Interviewer: What is the target, and where does the binder sit on it?

Designer: It is a DUF29 domain-containing protein from Cyanophyceae. The binder, an antibody Fv, sits on a mostly helical site with a few loop residues. Every structure and binding effect discussed here is a computed prediction rather than a measurement.

Interviewer: The target sequence is: MGNEKKFRVASFLQQIIRHALLLQFWTREREYNQSHWESELVNFQDQLNTYLTASLRKYLEQEFDNIYQKAIRYVRKKTKNQVTFPNTCPYSLEELLDPNWLPPYE

The starting heavy and light chains are: VH: EVQLVQSGAEVKKPGSSVKVSCKASGYIFRNSIISWVRQAPGQGLEWMGEIVLIKDKAYYAQKFQGRVTITADESTSTAYMELSSLRSEDTAVYYCARYPIFKPSPPYWGQGTLVTVSS VL: NFMLTQPHSVSESPGKTVTISCTRSSGSIRSALVQWYQQRPGSAPTTVIYRNNERPSGVPDRFSGSIDSSSNSASLTISGLKTEDEADYYCQSSDYLLSGEVFGGGTKLTVL

The predicted pose of the binder on its target:
Amino acid sequence: MGNEKKFRVASFLQQIIRHALLLQFWTREREYNQSHWESELVNFQDQLNTYLTASLRKYLEQEFDNIYQKAIRYVRKKTKNQVTFPNTCPYSLEELLDPNWLPPYE
Amino acid sequence: EVQLVQSGAEVKKPGSSVKVSCKASGYIFRNSIISWVRQAPGQGLEWMGEIVLIKDKAYYAQKFQGRVTITADESTSTAYMELSSLRSEDTAVYYCARYPIFKPSPPYWGQGTLVTVSS
Amino acid sequence: NFMLTQPHSVSESPGKTVTISCTRSSGSIRSALVQWYQQRPGSAPTTVIYRNNERPSGVPDRFSGSIDSSSNSASLTISGLKTEDEADYYCQSSDYLLSGEVFGGGTKLTVL
């Protein structure tokens, strides 16, 4: 069903954003979780790419800001508001969908 | 620069099949969605389907389901559209168009292939 | 399933401004992004607007796109009309439920 596919790609993109934000900004926990978070990021990118079509790619462009807001709500709660995350997405959709991309981290 | 070069015009009899090719220049073939759109004489554009190359999977408009097959050959950077059981109303110019799968950019169109179906 | 309806033809004089409408039959025009293609006689289409109002590189800024929720339509506006703008213009949007693309019927622009 078409609605199920668009909800799945949106959910996968949210997961990609969540893990990218944790990798980039939650530096203390990255020391212990980097390999796990990187593998989850790739896993969600692979799953999302299973569903991509031209139309669903455009759907993600349309919904991008809404999906980011859901992702930052989750990571703020998970980090108990102890980590500052950007209010607008610091990543492009191109980067997030590319299975070879990782967020910058120090 | 990305270019899409399609195979030449074809004349076919009703009931036969046609296979149109679309060769991409520029190397990022795998990171593409190749769409097929046709245009009957004096008519508008009609989407037929697409292939998502990273997963080698095709999607079809319901109208063409069962008659169209879209494939690709990565080694030659070429996509194909085969339309079977041809009828006179299938006379059209057939276009391929490329969308980058990871980049929000407009599609680039091939030059078109005229397929004429006549007795 | 939805349709995109365009006027069959529009005409205007060089230097003037024309607007081509694209009305969605069901569901909101805002539920999917709109693209606009230009097709000159005997040529393949080229993109003049994508993502509702963005111009690809090389498209003059006299081409613009807009969305109007009250009329449930998208519009392509061409200002400073030139004779080379004489072409067919198609709007296009996506049906996310069917994972497919929908084209408008096309508008023939004549520059008199």
């Amino acid at each position: 069903m078409g609605n199920e596919k668009k909800f799945r790609v949106a959910s996968f993109l949210q997961q990609i954003i969540r893990h990218a934000l944790l990798l980039q900004f939650w530096t203390r926990e990255r020391e212990y979780n980097q390999s796990h978070w990187e593998s989850e990021l790739v896993n969600f990118q692979d799953q999302l790419n299973t569903y991509l079509t031209a139309s669903l790619r455009k759907y993600l462009e349309q919904e991008f800001d809404n999906i980011y807001q859901k992702a930052i709500r989750y990571v703020r709660k998970k980090t108990k508001n102890q980590v500052t995350f950007p209010n607008t997405c610091p990543y492009s959709l191109e980067e997030l969908l590319d299975p070879n991309w990782l967020p910058p981290y120090e | 620069e990305v270019q899409l070069v399609q195979s030449g015009a074809e004349v076919k009899k009703p009931g036969s099949s046609v296979k149109v090719s679309c060769k991409a220049s520029g190397y990022i073939f795998r990171n593409s969605i190749i769409s097929w759109v046709r245009q009957a004489p004096g008519q508008g554009l009609e989407w037929m389907g697409e292939i998502v190359l990273i997963k080698d999977k095709a999607y079809y408009a319901q109208k063409f389901q069962g008659r169209v097959t879209i494939t690709a050959d990565e080694s030659t950077s070429t996509a194909y559209m085969e339309l079977s059981s041809l009828r006179s109303e299938d006379t059209a110019v057939y276009y391929c168009a490329r969308y980058p799968i990871f980049k929000p950019s407009p599609p680039y169109w091939g030059q078109g292939t005229l397929v004429t179906v006549s007795s | 399933n939805f349709m995109l309806t365009q006027p069959h033809s529009v005409s205007e004089s060089p230097g003037k401004t024309v607007t081509i409408s694209c009305t969605r039959s069901s569901g909101s025009i805002r539920s999917a992004l709109v693209q606009w293609y230009q097709q000159r006689p005997g040529s393949a289409p080229t993109t003049v607007i994508y993502r509702n109002n963005e111009r690809p590189s090389g498209v003059p800024d006299r081409f613009s796109g807009s969305i109007d929720s009250s009329s449930n339509s998208a519009s392509l506006t061409i200002s400073g009309l030139k004779t080379e703008d004489e072409a067919d213009y198609y709007c296009q949007s996506s049906d996310y439920l069917l994972s497919g693309e929908v084209f408008g019927g096309g508008t023939k622009l004549t520059v008199l």

How do they meet?

Designer: Numbering runs sequentially along each chain, with no antibody scheme. The heavy chain covers the target from N49 to K58 and reaches E94 and L97. The light chain meets target S55, K58, Y59, E61 and Q62, plus G2 and N3. Each candidate is made from, and compared with, the best design so far, called the parent.

Interviewer: Is light-chain Q92M harmful or helpful to the complex?

Designer: Harmful, by prediction, so the parent stays. This CDR-L3 glutamine only grazes target K58, and the methionine variant cannot be placed reliably. So faint a contact does not explain the loss.

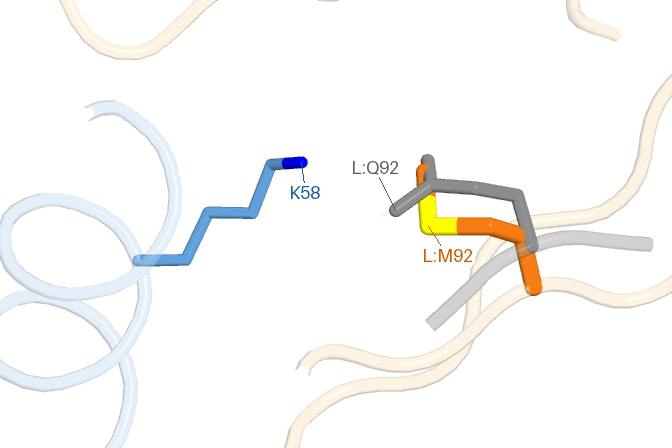
Light-chain Q92M is shown near target K58, with the old side chain gray, the new one orange and target residues blue. Each close-up shows one of several predicted models, with close polar atoms joined by dashes; the description keeps to bonds found in a majority of the models.

Interviewer: Does heavy-chain Y99F bring about stronger binding than the parent's?

Designer: No, predicted binding weakens, and tyrosine stays. In CDR-H3 it rests against target K58. Phenylalanine keeps the ring but lacks the hydroxyl, which suggests that the polar group matters, although there is no dependable structure to show how.

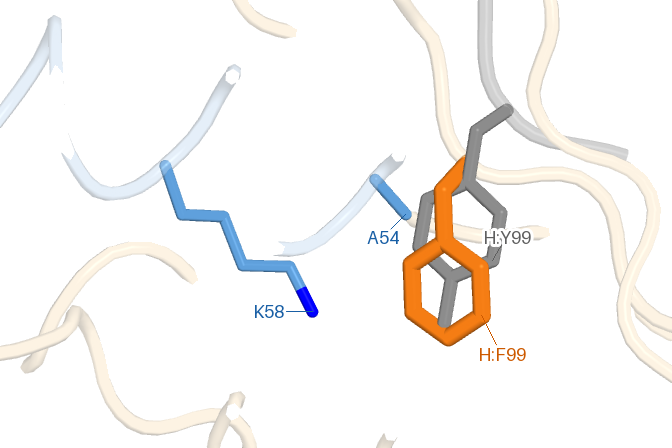
Heavy-chain Y99F is laid onto the parent's pose beside target A54 and K58.

Interviewer: If light-chain L97D were made, would binding suffer?

Designer: No, it is expected to improve, and this candidate becomes the parent. The CDR-L3 leucine lies against target G2 and N3. Aspartate keeps both contacts and adds a hydrogen bond to the N3 backbone. A small polar side chain plausibly suits this helix end better than a hydrocarbon one.

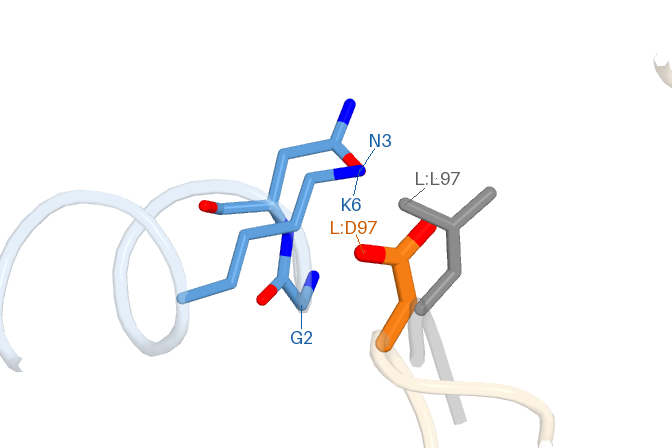
Light-chain L97D is shown with target G2, N3 and K6.

Interviewer: Would light-chain D97E outcompete that parent for the target?

Designer: No, the prediction is that it would lose, so aspartate stays. Glutamate still touches target G2 but gives up both the packing and the hydrogen bond at N3. The charge is the same, so the extra methylene probably spoils the fit.

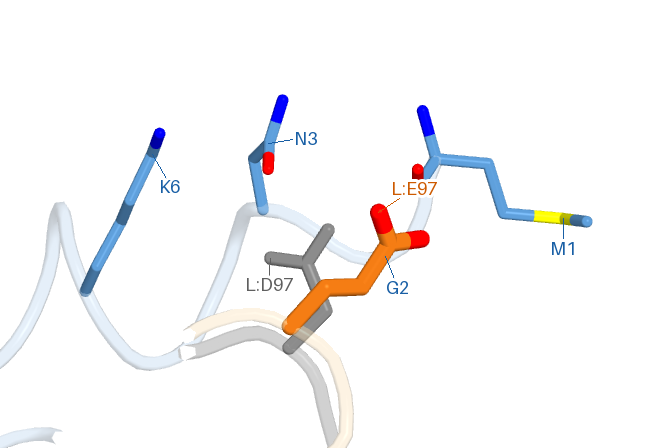
Light-chain D97E is shown with target M1, G2, N3 and K6.

Interviewer: Would light-chain E101H be expected to raise or lower binding?

Designer: Lower it sharply, most likely, and it is dropped. The CDR-L3 glutamate forms a salt bridge with target K58. The variant's placement is uncertain, but histidine carries no negative charge, so losing that pairing is a reasonable explanation.

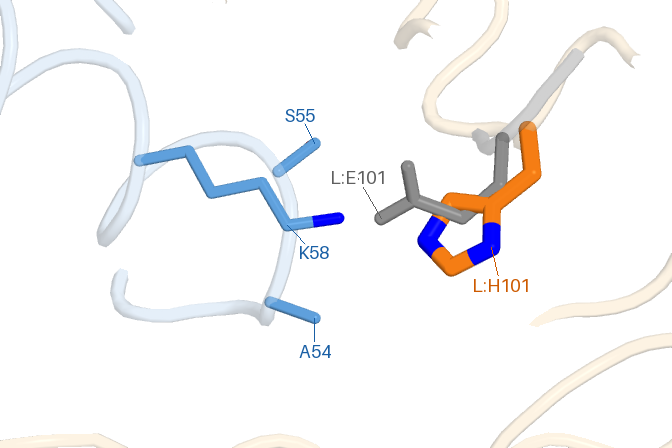
Light-chain E101H is laid onto the parent's pose near target A54, S55 and K58.

Interviewer: Is light-chain S94T favourable or unfavourable for binding?

Designer: Strongly unfavourable, as modelled, so serine stays. This CDR-L3 residue sits against target S55. Threonine keeps the hydroxyl and adds a methyl group, which may crowd a tight spot, though no trustworthy pose confirms a clash.

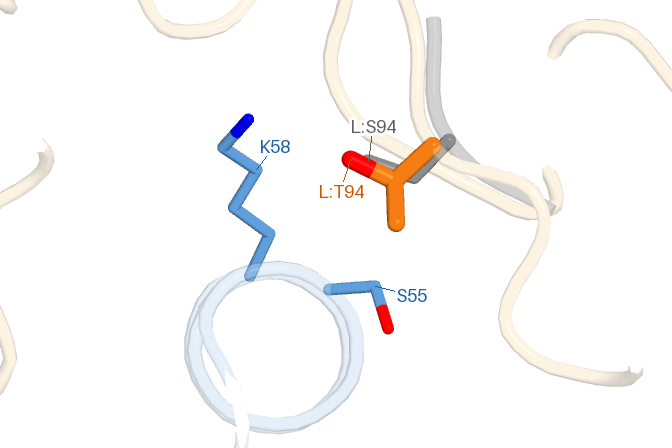
Light-chain S94T is laid onto the parent's pose beside target S55 and K58.

Interviewer: Does heavy-chain F102I help or harm the complex?

Designer: It is predicted to harm it and is set aside. The CDR-H3 phenylalanine lies against target E94 and L97, with a hydrogen bond between its backbone and that of E94. Where isoleucine would sit is unclear. Its smaller, branched side chain may cover this patch less well than a flat ring.

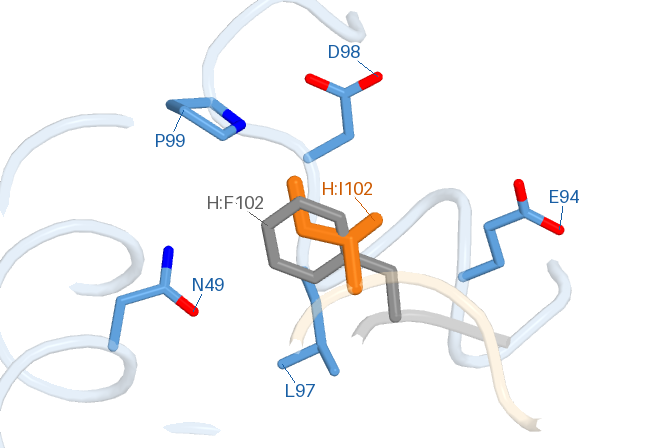
Heavy-chain F102I is shown with target N49, E94, L97, D98 and P99.

Interviewer: Does heavy-chain Y99T give stronger binding than the parent?

Designer: Yes, stronger binding is predicted, and the change carries forward. Tyrosine's packing against target K58 gives way to a hydrogen bond from threonine to target R57, while heavy-chain F102 gains contact with target N49. Taken with the phenylalanine result at heavy-chain position 99, this suggests that a hydroxyl matters more there than a ring.

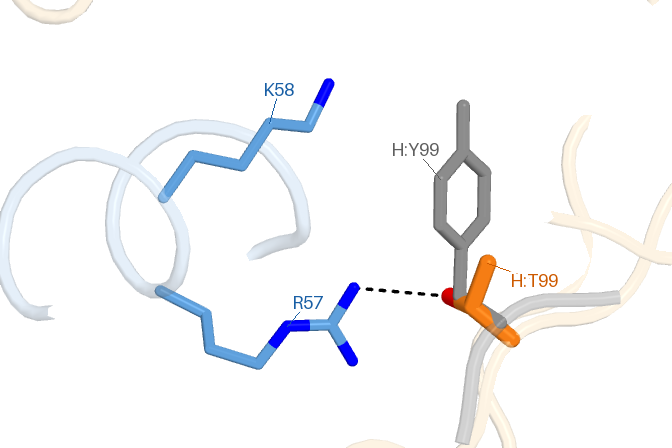
Heavy-chain Y99T is shown with target R57 and K58.

Interviewer: Would binding suffer with light-chain Y96E?

Designer: Yes, computed binding suffers badly, and the parent stands. This CDR-L3 tyrosine spreads across target S55, K58, Y59 and Q62, and hydrogen-bonds to Q62. The glutamate variant has no reliable pose. Presumably a negative charge, even near a lysine, cannot replace that broad aromatic surface.

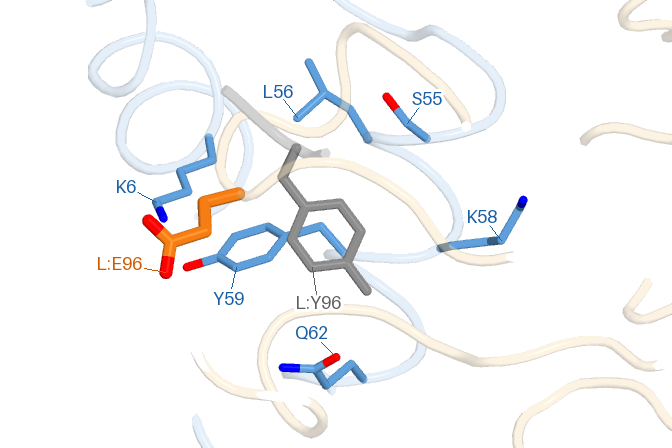
Light-chain Y96E is laid onto the parent's pose among target residues including S55, K58, Y59 and Q62.

Interviewer: Would the heavy-chain K103S candidate outcompete the parent?

Designer: No, it is expected to lose, so lysine stays. Both side chains touch target E94 from CDR-H3, and serine adds a hydrogen bond through its backbone to target R57. However, heavy-chain P100 loses its own backbone bond to R57, and heavy-chain F102 leaves target N49. Those losses may outweigh the gain.

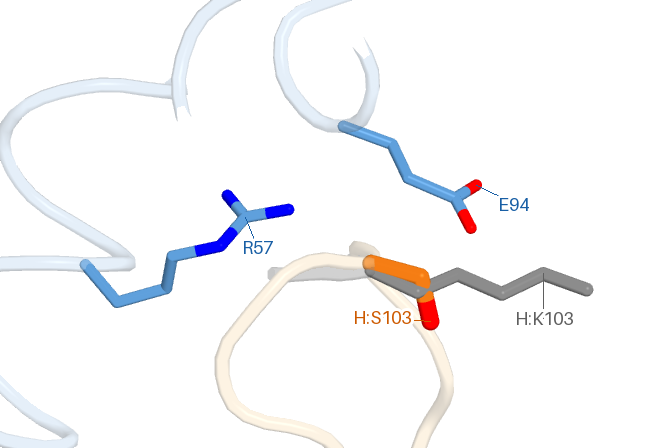
Heavy-chain K103S is shown with target R57 and E94.

Interviewer: Would heavy-chain K55S, T99Y and K103S together raise or lower binding?

Designer: Raise it, according to the prediction, and this becomes the parent. In CDR-H2, lysine 55 touches target T50 and bonds to the T50 and L52 backbones, whereas serine only brushes N49 and T50. Nearby, heavy-chain K57 picks up a bond to the T50 backbone. The restored tyrosine keeps threonine's hydrogen bond to target R57, adds one to E61, and lies against A54 and R57. Serine 103 scarcely reaches target R57 and E94, but heavy-chain P104 now meets E94.

Interviewer: Can any one change take the credit?

Designer: No. Heavy-chain P100, I101 and F102 also lose contacts with target R57, L52 and N49 respectively, so the loops seem to settle differently. Tyrosine 99 and serine 103 each fare worse in the single comparisons, which suggests that their effects depend on their neighbours.

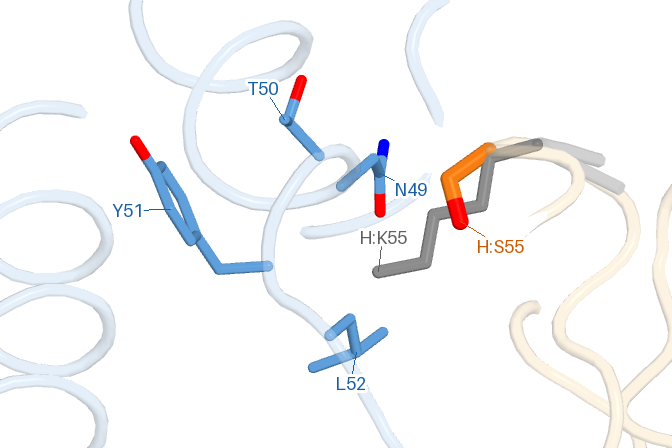
Heavy-chain K55S is shown with target N49, T50, Y51 and L52.

Interviewer: Is light-chain Y96F favourable or unfavourable?

Designer: Unfavourable in the prediction, so tyrosine stays. Phenylalanine still meets target S55 and Y59 and now touches K6, but loses the K58 contact and the hydrogen bond to Q62. Light-chain D97 also loses the salt bridge it has with target K6 in the parent, and light-chain S99 leaves target T53. The hydroxyl may help position the whole loop.

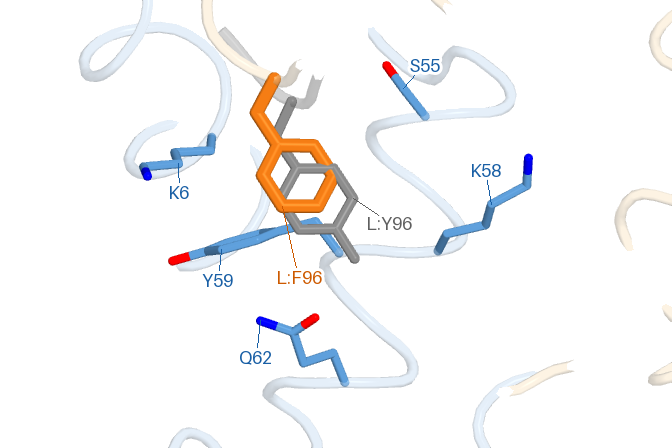
Light-chain Y96F is shown with target K6, S55, K58, Y59 and Q62.

Interviewer: Are light-chain Y96W, G100E and E101I together harmful or helpful?

Designer: Very harmful, as computed, and none is kept. They remove the tyrosine that bonds to target Q62 and the glutamate that holds target K58 and the S55 backbone, while adding a charge where glycine skims S55. Either removal could matter, but the new arrangement is uncertain and the blame cannot be divided.

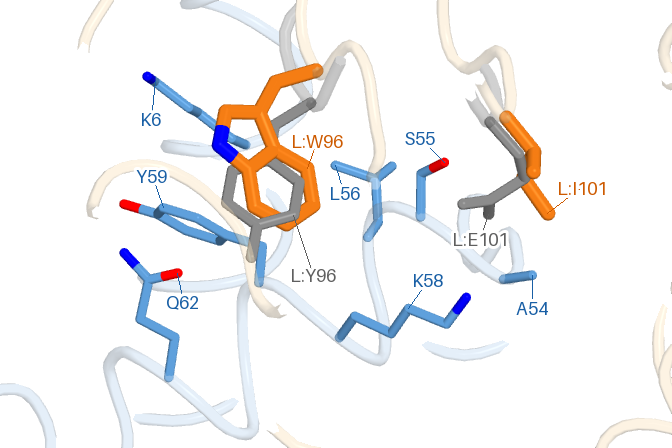
Light-chain Y96W and E101I are shown with target residues including S55, K58, Y59 and Q62.

Interviewer: Does light-chain G100Y bring about stronger binding?

Designer: No, predicted binding roughly matches the parent's, and glycine stays. Either residue hardly reaches target S55. Light-chain R30, R51 and S99 gain contacts with target Q62, E61 and T53 respectively, yet these bring no clear benefit.

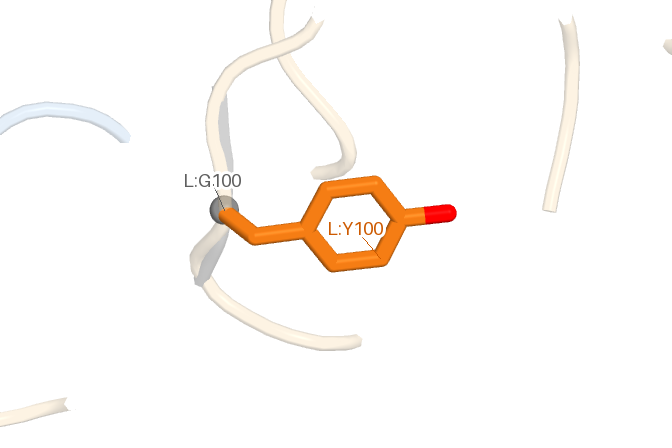
Light-chain G100Y is shown with no target residue close enough to be drawn.

Interviewer: If light-chain G100T were made, would binding suffer?

Designer: No, modelled binding improves, making this the parent. Threonine, like glycine, only skims target S55. Elsewhere, the light-chain R30 backbone bonds to target Q62, and light-chain R51 rests against target E61. The effect may be indirect, but tyrosine brings those same gains without improvement, so the contacts do not explain the difference.

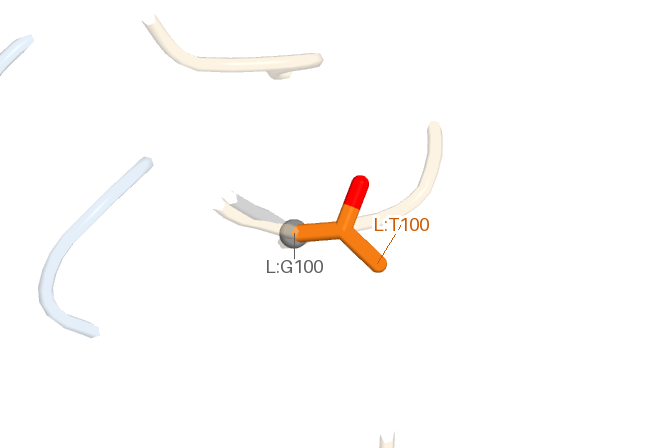
Light-chain G100T is shown with no target residue near enough to appear.

Interviewer: Would a candidate with light-chain L33V, S94A and D97T outcompete the parent?

Designer: No, it is predicted to lose, and the parent stands. In CDR-L1, valine keeps leucine's packing against target K58, E61 and Q62, but its backbone bonds to the K58 backbone instead of to Q62. Alanine still touches target S55. Threonine keeps target G2 and bonds through its backbone to K5, giving up N3 and the K6 salt bridge. Heavy-chain Y99 also leaves target A54. The lost salt bridge is a plausible cost, though no change is isolated.

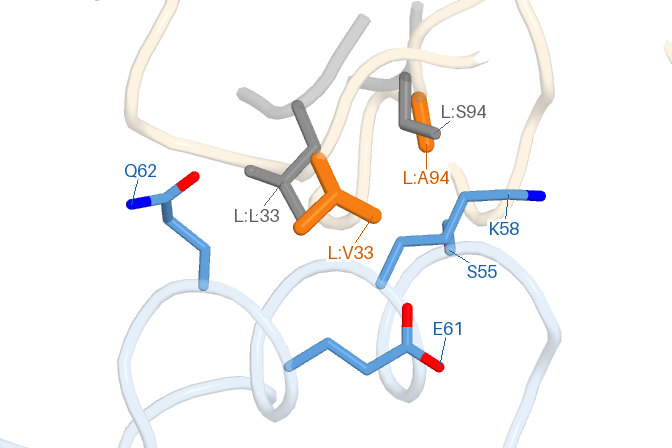
Light-chain L33V and S94A are shown with target S55, K58, E61 and Q62.

Interviewer: Which design ranks best overall?

Designer: The one carrying heavy-chain K55S and K103S with light-chain L97D and G100T. Its predicted binding is far better than the start's, and its interface is modelled with confidence. Its sequences are: VH: EVQLVQSGAEVKKPGSSVKVSCKASGYIFRNSIISWVRQAPGQGLEWMGEIVLISDKAYYAQKFQGRVTITADESTSTAYMELSSLRSEDTAVYYCARYPIFSPSPPYWGQGTLVTVSS VL: NFMLTQPHSVSESPGKTVTISCTRSSGSIRSALVQWYQQRPGSAPTTVIYRNNERPSGVPDRFSGSIDSSSNSASLTISGLKTEDEADYYCQSSDYDLSTEVFGGGTKLTVL

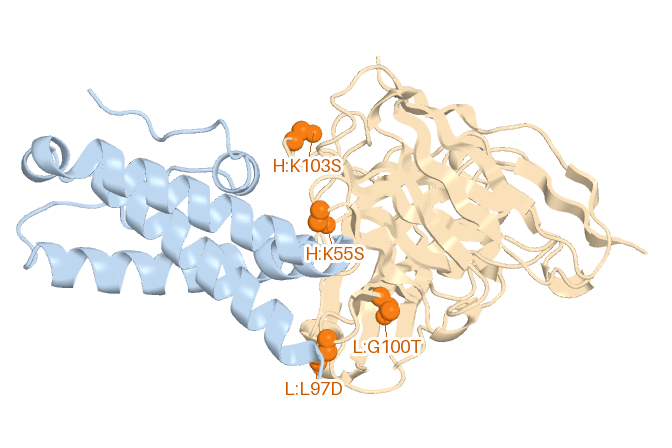
The final complex is shown with the target pale blue, the binder pale orange and the side chains that differ from the start as orange spheres.

Interviewer: What does this target want from a binder?

Designer: The predictions favour a CDR-L3 fitted closely around target S55, K58 and Q62. On the light chain, that means a small serine at 94, tyrosine's ring and hydroxyl at 96, and glutamate at 101 to pair with target K58. They also favour a short acid at light-chain 97, beside target N3 and K6, and threonine at 100, for unclear reasons.

On the heavy chain, they favour a hydroxyl-bearing residue at 99 and phenylalanine at 102, which ends up against target D98 and P99. The serines at 55 and 103 are supported only as a set with tyrosine 99.

The largest predicted penalties from single changes come from histidine at light-chain 101, glutamate at 96 and threonine at 94. The predictions also discourage methionine at light-chain 92 and several swaps that look mild: lengthening the aspartate at light-chain 97, or removing the tyrosine hydroxyl at light-chain 96 or heavy-chain 99.